User: Which surface does this minibinder cover on its target, an OmpH family outer membrane protein from Aeromonadales?

Target: MLKKLLLASAISMALISTPTYAADAAAAGKTEQAAKKSATNIAVVNLRLIMAELPQAKAESEAMQKEFGPRSEELQKIQQEGAKLEAELQKSQGDKATELQRKLAKLKADYDLKGQALQEDSQKRQREAEMKLGKLIQTAIDRIAKERGIELVVRGESVVFASDAVDISEEVIARASKLKPAKKENKDSKK

Starting binder: SRREEAEKFIAEADEFQEKLQELYREVEESKGNFLASFGARNKLYKHLFGFNFQYQFILAFLNQ

The predicted pose of the binder on its target:
């Protein structure tokens, strides 16, 4: 019973990491034809490399920096004022010290409120950007797979070995870079 | 080369994440100290919003 369950899991792992596949690729011309045919059916993508190089990822990052940069600068100014008040507080006594403590508490409350809002807004915007980029990459992968007869695309981070021949990351970048991320893609307009 | 530049950029994203986790720990450890908490929160936000949001896109796919 346990061996049957492990065998089902082992079958999945064996599809990803079969070493006999590499040994067969070194054989004669018949093996070369089989390896060439097999290489066009499976591909690998390096999603980190794609995200590092995709122009739309840079564009989204720049848009977010323009949107959130000023709010981040406001927080830095509030903290700078707080640091000044804290230094003055350390030199103060009596009513002056009480006044400064109240001012610091108000500054921290304002900082915490604006900081929490900034964090929440940026996290929402980041999830939106990740969804757009993910759909863009998926569209590019789907088109490449259809054109080349690729039946399975695997993440490079999940595999032990993939030759350059099955790695389509640069083609994904090139194809995805020509797509528009801000709108629904008109995939039917290219029939 | 572009490949080397991309690999360096990905390594920078990993370093960004390590520093980020350290800053989250510092914020948690500073609870109950008004000035320490204020300073720790500011370091965190300065790191989080002071650089390239593209690091976060790269990191989004590491933990899936």
């Amino acid at each position: 019973m346990l061996k049957k369950l492990l065998l089902a899991s082992a079958i999945s792992m064996a599809l990803i990491s079969t070493p006999t596949y590499a040994a067969d690729a070194a054989a004669a011309g018949k093996t070369e034809q089989a390896a060439k045919k097999s290489a066009t059916n499976i591909a690998v993508v390096n999603l980190r490399l794609i995200m590092a190089e995709l122009p739309q990822a840079k564009a989204e990052s720049e848009a977010m920096q323009k949107e959130f940069g000023p709010r981040s600068e406001e927080l830095q100014k509030i903290q700078q004022e707080g640091a000044k008040l804290e230094a003055e507080l350390q030199k103060s006594q009596g009513d002056k010290a009480t006044e400064l403590q109240r001012k610091l508490a108000k500054l921290k409350a304002d900082y915490d409120l604006k900081g929490q809002a900034l964090q929440e807004d940026s996290q929402k915007r980041q999830r939106e950007a990740e969804m757009k980029l993910g759909k863009l990459i998926q569209t590019a992968i789907d088109r490449i797979a259809k054109e080349r007869g690729i039946e399975l695309v695997v993440r490079g981070e999940s595999v032990v070995f993939a030759s350059d021949a099955v790695d389509i990351s640069e083609e994904v970048i090139a194809r995805a870079s020509k797509l528009k991320p801000a709108k629904k893609e008109n995939k039917d307009s290219k029939k | 080369s572009r490949r080397e530049e991309a690999e360096k950029f990905i390594a920078e994203a990993d370093e960004f994440q390590e520093k980020l986790q350290e800053l989250y720990r510092e914020v948690e450890e500073s609870k109950g100290n008004f000035l320490a908490s204020f300073g720790a929160r500011n370091k965190l936000y300065k790191h989080l919003f002071g650089f390239n949001f593209q690091y976060q896109f790269i990191l989004a796919f590491l933990n899936q």

Model: It covers a long, mostly helical surface. Binder helix 2 follows the target from around S72 and L118 to E86 and L104. Helix 3 lies against target M51, S61, M64 and E130, and helix 1 rests near target R48 and A52. All structures and outcomes here are computed rather than measured, so real binding may differ.

User: Take the best design so far as each trial's baseline. Does the binder variant N42->E+F57->E bind less well than the start?

Model: Yes, far less well, by prediction. Originally, N42 in helix 2 hydrogen-bonds to target Q79 and Y111, while F57 in helix 3 nestles among target residues including M64, L133, E60 and E130. The variant cannot be placed reliably, so its contacts are unknown. A negative charge probably suits that greasy, acid-flanked pocket poorly, but either mutation could be responsible.

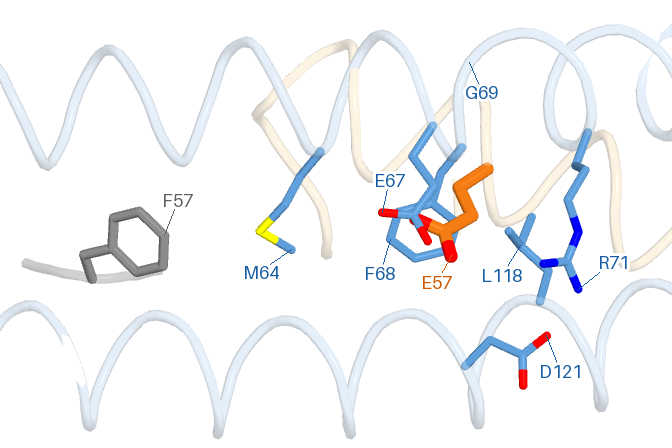
F57->E is overlaid on the earlier pose, with the old side chain gray, the new one orange, and target residues including M64, F68 and L118 blue. Only one of the repeated predictions is pictured each time, with dashes for its possible hydrogen bonds; the text counts only contacts that most of the models share.

User: How does D14->E stack up against the baseline?

Model: Roughly level in predicted binding. D14 in helix 1 only grazes target R48, and the longer glutamate forms a salt bridge with it. Competition from water may make that pairing worth little. The start remains the baseline.

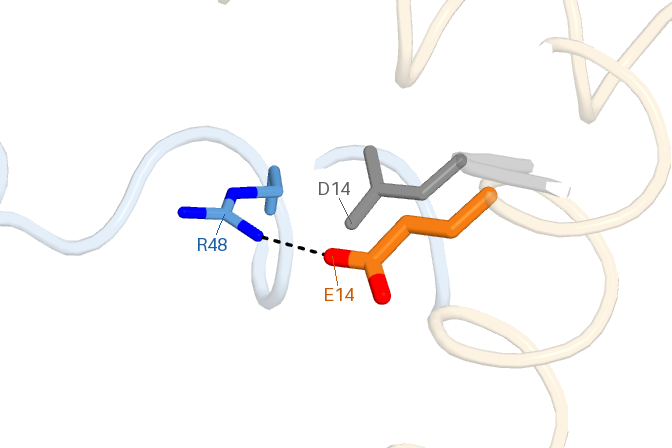
D14->E is shown beside target R48.

User: Is F38->V expected to enhance or reduce affinity?

Model: It is expected to do neither, so F38 stays. In helix 2, its ring lies against target Q79, K108 and Y111, and the smaller valine loses K108. Shifts elsewhere, such as binder F49 reaching target F68, may compensate.

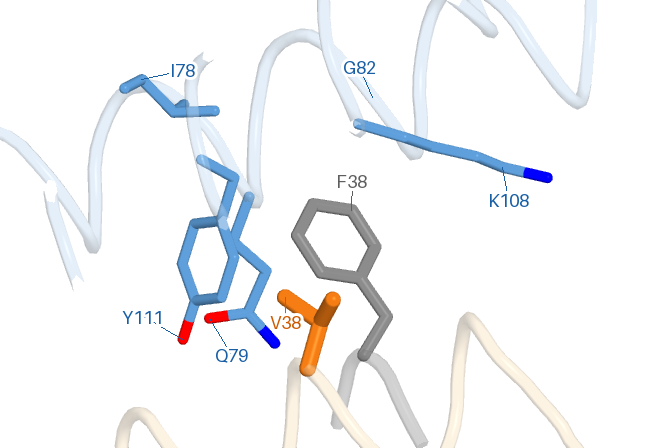
F38->V is shown with target Q79, K108 and Y111.

User: Is F49->H predicted to bind more strongly?

Model: No, it is predicted to bind more weakly. F49 in helix 2 sits against target S72, L118 and S122. Histidine keeps L118 and hydrogen-bonds to S122 but leaves S72. The new bond apparently cannot replace the packing of a larger, less polar ring.

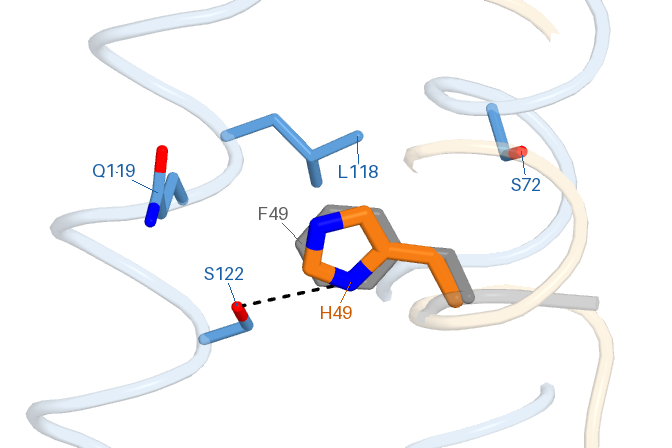
F49->H is shown with target S72, L118 and S122.

User: How's binding affected by L62->G?

Model: Positively, in the prediction, and this becomes the baseline. L62, near the end of helix 3, hardly meets target R48, and glycine only brushes target R48 and E157. Nearby, binder F61 gains contact with target E130 and G134, binder A60 leaves E130, and the backbone of binder Q64 hydrogen-bonds to target R155. Glycine may let the helix end settle more favorably.

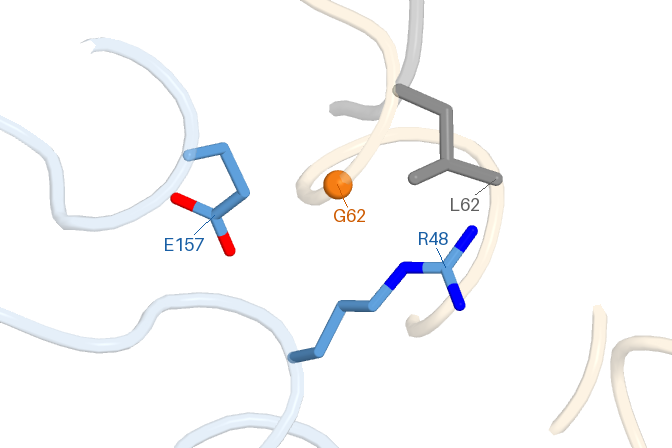
L62->G is shown with target R48 and E157.

User: Assume F57->W is introduced. Is binding predicted to drop?

Model: Yes, it is predicted to drop. Tryptophan keeps the phenylalanine's partners and adds target Q126, but binder F53 loses target F68. The bulkier ring may displace its neighbor, so an added contact need not mean a better fit.

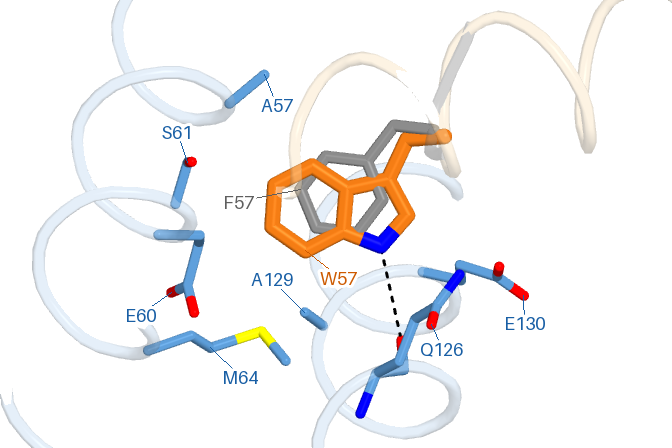
F57->W is shown with target M64, Q126, A129 and E130.

User: Does F53->R bind less well than the baseline?

Model: Yes, less well, as modelled. F53 in helix 3 rests on target S61, M64, Q65 and F68. Arginine keeps the backbone hydrogen bond to S61 but gives up Q65 and F68, and binder Q56 loses its bond to target Q126. A flexible, charged chain seems a poor substitute for a ring beside methionine and phenylalanine.

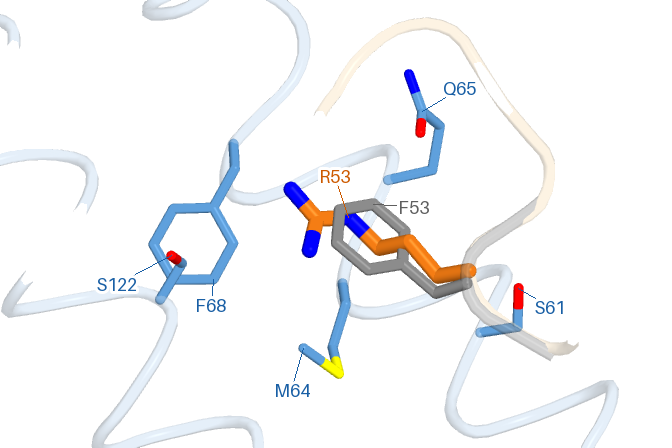
F53->R is shown with target S61, M64, Q65 and F68.

User: How does F38->I compare with the baseline?

Model: It falls behind in predicted binding. Isoleucine keeps target Q79 and Y111 but loses K108, while binder N42 loses its packing and side-chain hydrogen bond with target Y111. The contacts do not clearly explain why the similar valine is tolerated, though that trial uses an earlier baseline.

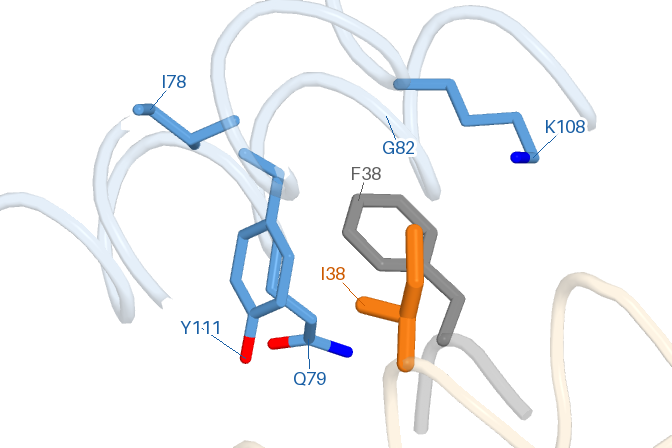
F38->I is shown with target Q79, K108 and Y111.

User: Should F49->L raise or lower affinity?

Model: It is expected to lower it sharply. Leucine still touches target S72 and L118 but no longer reaches S122, and binder F53 loses target F68. Together with histidine, this suggests that the site needs both the reach and the nonpolar face of phenylalanine.

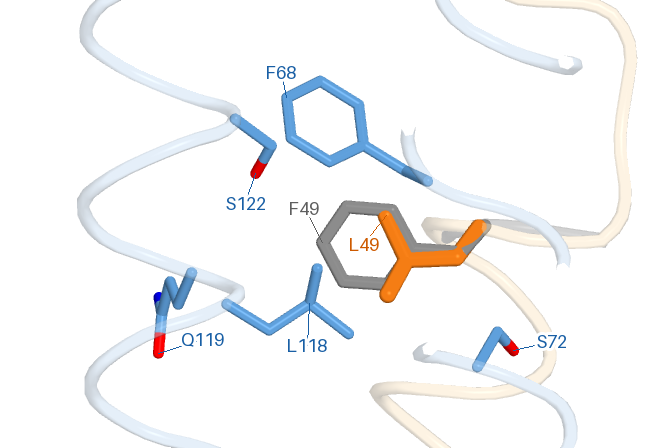
F49->L is shown with target F68, S72, L118 and S122.

User: Is F53->Y predicted to bind more tightly?

Model: No, predicted binding is comparable, and the baseline stands. Tyrosine preserves the contacts with target S61, M64, Q65 and F68, while binder F49 picks up target Q119. The ring appears to do the work, with the hydroxyl adding little.

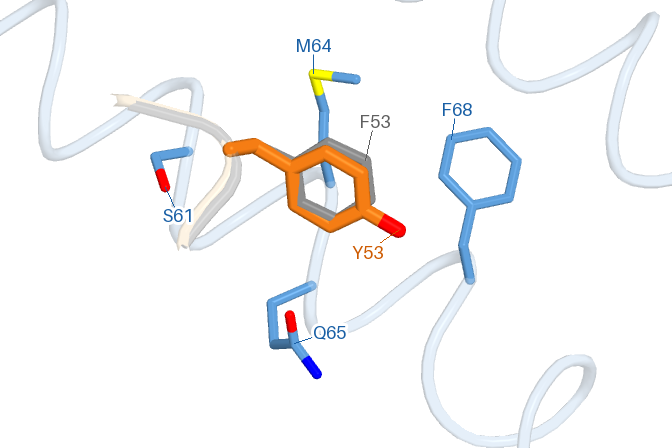
F53->Y is shown with target S61, M64, Q65 and F68.

User: What does F38->E do to binding?

Model: It weakens predicted binding. Glutamate keeps target Q79, loses K108 and Y111, and sits close to the target's negatively charged E86. Lost packing and charge repulsion probably both contribute.

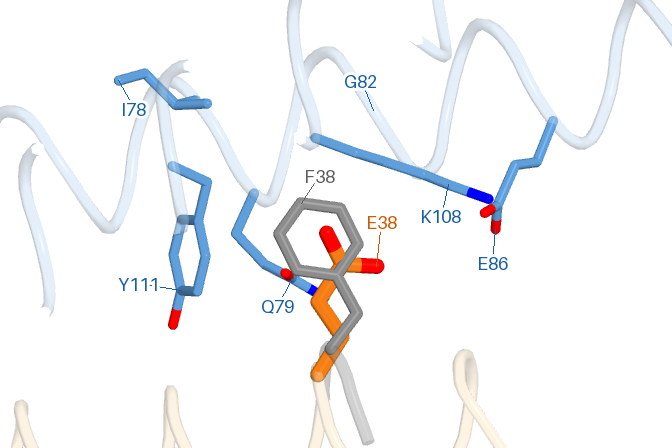
F38->E is shown with target Q79, E86, K108 and Y111.

User: Suppose the next trial is F9->L+N42->T. Is binding predicted to fall?

Model: No, it is predicted to rise, and both mutations join the baseline. In helix 1, leucine touches target A52 just as F9 does. Threonine keeps the hydrogen bonds to target Y111 and contact with Q79, while its packing moves from Y111 to Q76. Binder L35, Y45 and F49 gain contacts with target A83, S72 and F68 respectively, although binder F38 leaves target K108. Helix 2 may be seated better, but neither mutation can be credited alone.

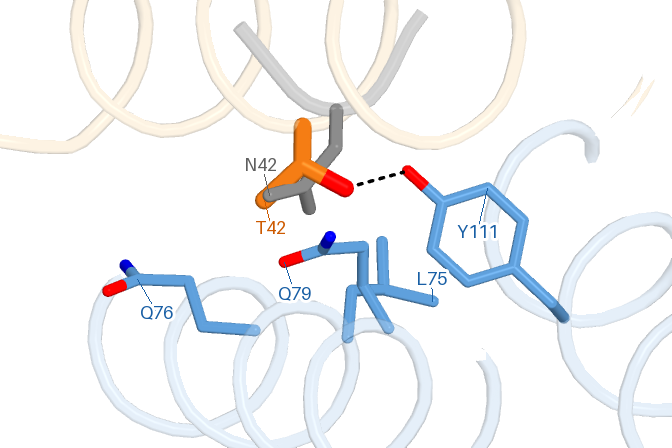
N42->T is shown with target L75, Q76, Q79 and Y111.

User: Does F38->M bind less well than this baseline?

Model: No, about as well in the prediction, and F38 is retained. The ring now touches target I78, Q79, G82 and Y111. Methionine keeps Q79 and Y111 and adds a backbone hydrogen bond to Y111. That may offset its lost contacts and others, including the salt bridge from binder R2 to target E53.

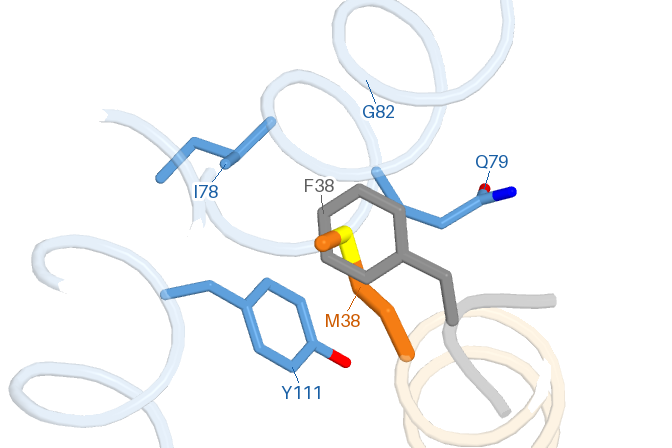
F38->M is shown with target I78, Q79, G82 and Y111.

User: Where does F49->I+F53->P stand against the baseline?

Model: Far behind it in computed binding. Isoleucine loses target S122 and a backbone hydrogen bond to Q65. Proline loses target F68 and the backbone bond to S61, and, lacking an amide hydrogen, may also distort the start of helix 3. Both rings go at once, so their shares of the loss are unknown.

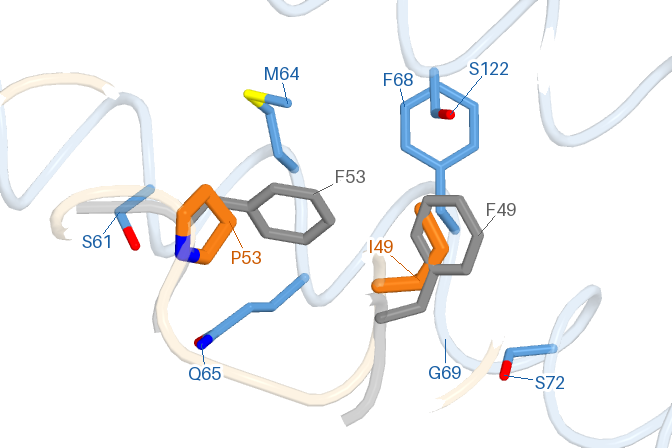
F49->I+F53->P is shown with target S61, Q65, F68 and S122.

User: Is F51->G expected to be affinity-enhancing or affinity-reducing?

Model: It is expected to be enhancing, and it is carried forward. Either residue, in the loop between helices 2 and 3, only skims target Q65. Binder F49 actually loses contacts with target Q65 and S72, and binder Q56 its bond to target Q126, so contacts do not explain the gain. Glycine's backbone freedom may ease the turn.

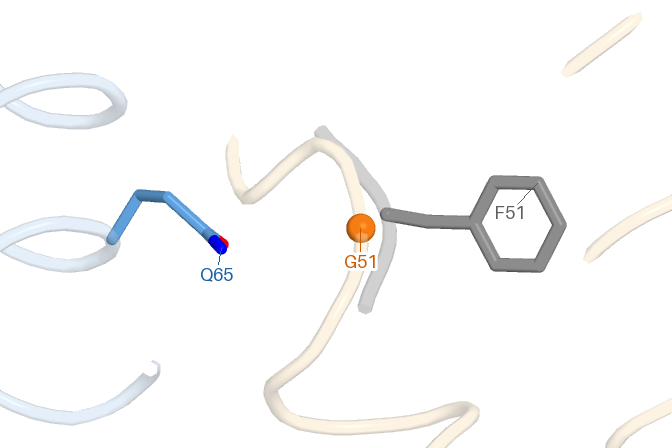
F51->G is shown beside target Q65.

User: Is F53->L predicted to strengthen binding?

Model: No, it is predicted to weaken it. Leucine holds target S61, M64 and Q65 but misses F68. Helix 2 contacts also shift, with binder F38 trading target I78 and G82 for K108. As with arginine, losing the ring contact with target F68 is a plausible cause.

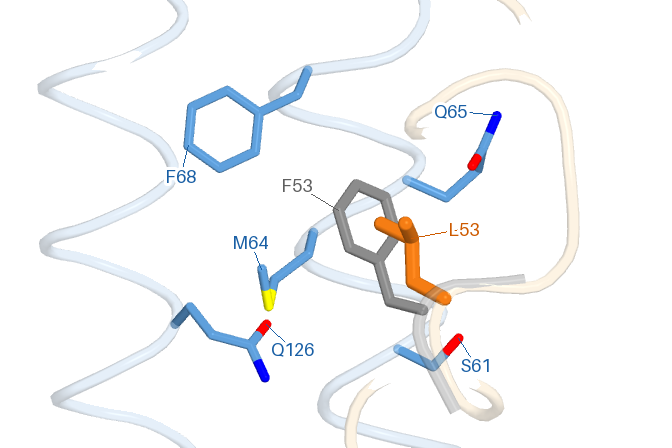
F53->L is shown with target S61, M64, Q65 and F68.

User: How is binding affected by F53->Y on the current baseline?

Model: Hardly at all, by prediction, so F53 stays. Tyrosine again keeps the phenylalanine's contacts, including target F68. Binder F49 exchanges target F68 for Q119, and binder Y45 loses its backbone bond to target S72, with no evident net cost.

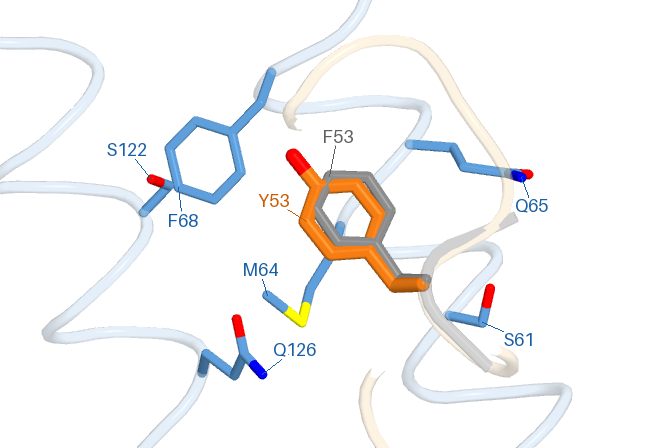
F53->Y is shown among target M64, Q65, F68, S122 and Q126.

User: If K46->Q is introduced, is binding predicted to drop?

Model: No, it is predicted to stay level, and the mutation is not kept. K46 in helix 2 leans on target Q76. Glutamine retains that and adds packing and hydrogen bonds with target S72. These bonds may merely replace ones made with water.

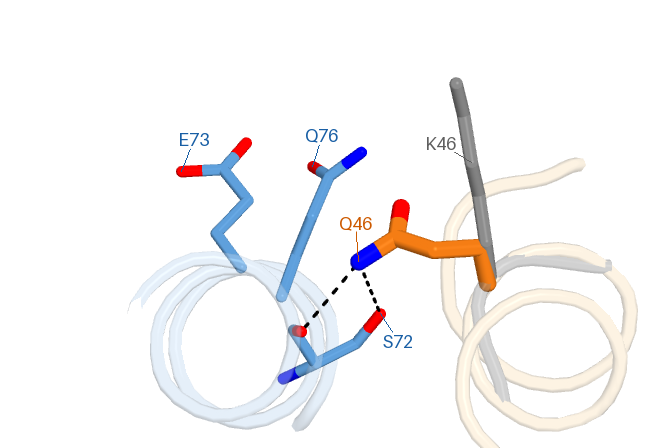
K46->Q is shown with target S72, E73 and Q76.

User: Which design ranks best overall?

Model: The one carrying F9->L+N42->T+F51->G+L62->G. It is predicted to bind far better than the start, and its interface is modelled with confidence.

Its sequence is: SRREEAEKLIAEADEFQEKLQELYREVEESKGNFLASFGARTKLYKHLFGGNFQYQFILAFGNQ

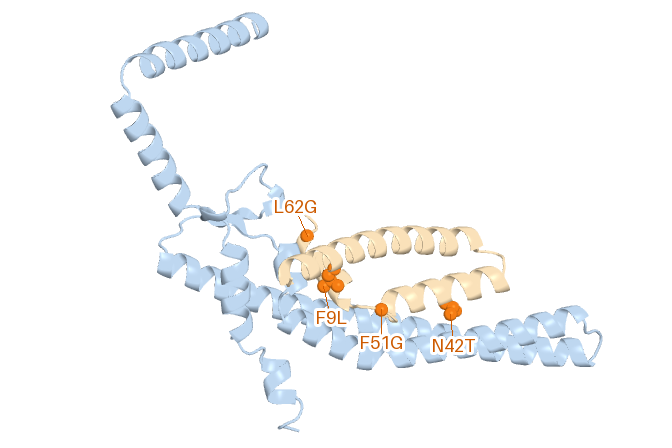
The final complex shows the target in pale blue and the binder in pale orange, with orange spheres marking side chains that differ from the start.

User: What does this target want from a binder?

Model: The predictions favor an aromatic core at binder positions 49, 53 and 57. They prefer phenylalanine at 49, against target L118 and S122, phenylalanine or tyrosine at 53, reaching target F68, and phenylalanine at 57, between target M64 and L133.

Along helix 2, they favor a nonpolar residue at 38 beside target Y111. Phenylalanine, methionine and, on the starting design, valine all serve, though isoleucine falls short. Threonine at 42 hydrogen-bonds to the same tyrosine and is favored together with leucine at 9. Glycine is preferred at 51 and 62, where the original bulky side chains scarcely meet the target.

The predictions argue against glutamate at 38, the glutamate pair at 42 and 57, histidine or leucine at 49, nonaromatic residues at 53, and tryptophan at 57. Extra polar contacts from 14 or 46 bring no clear predicted gain.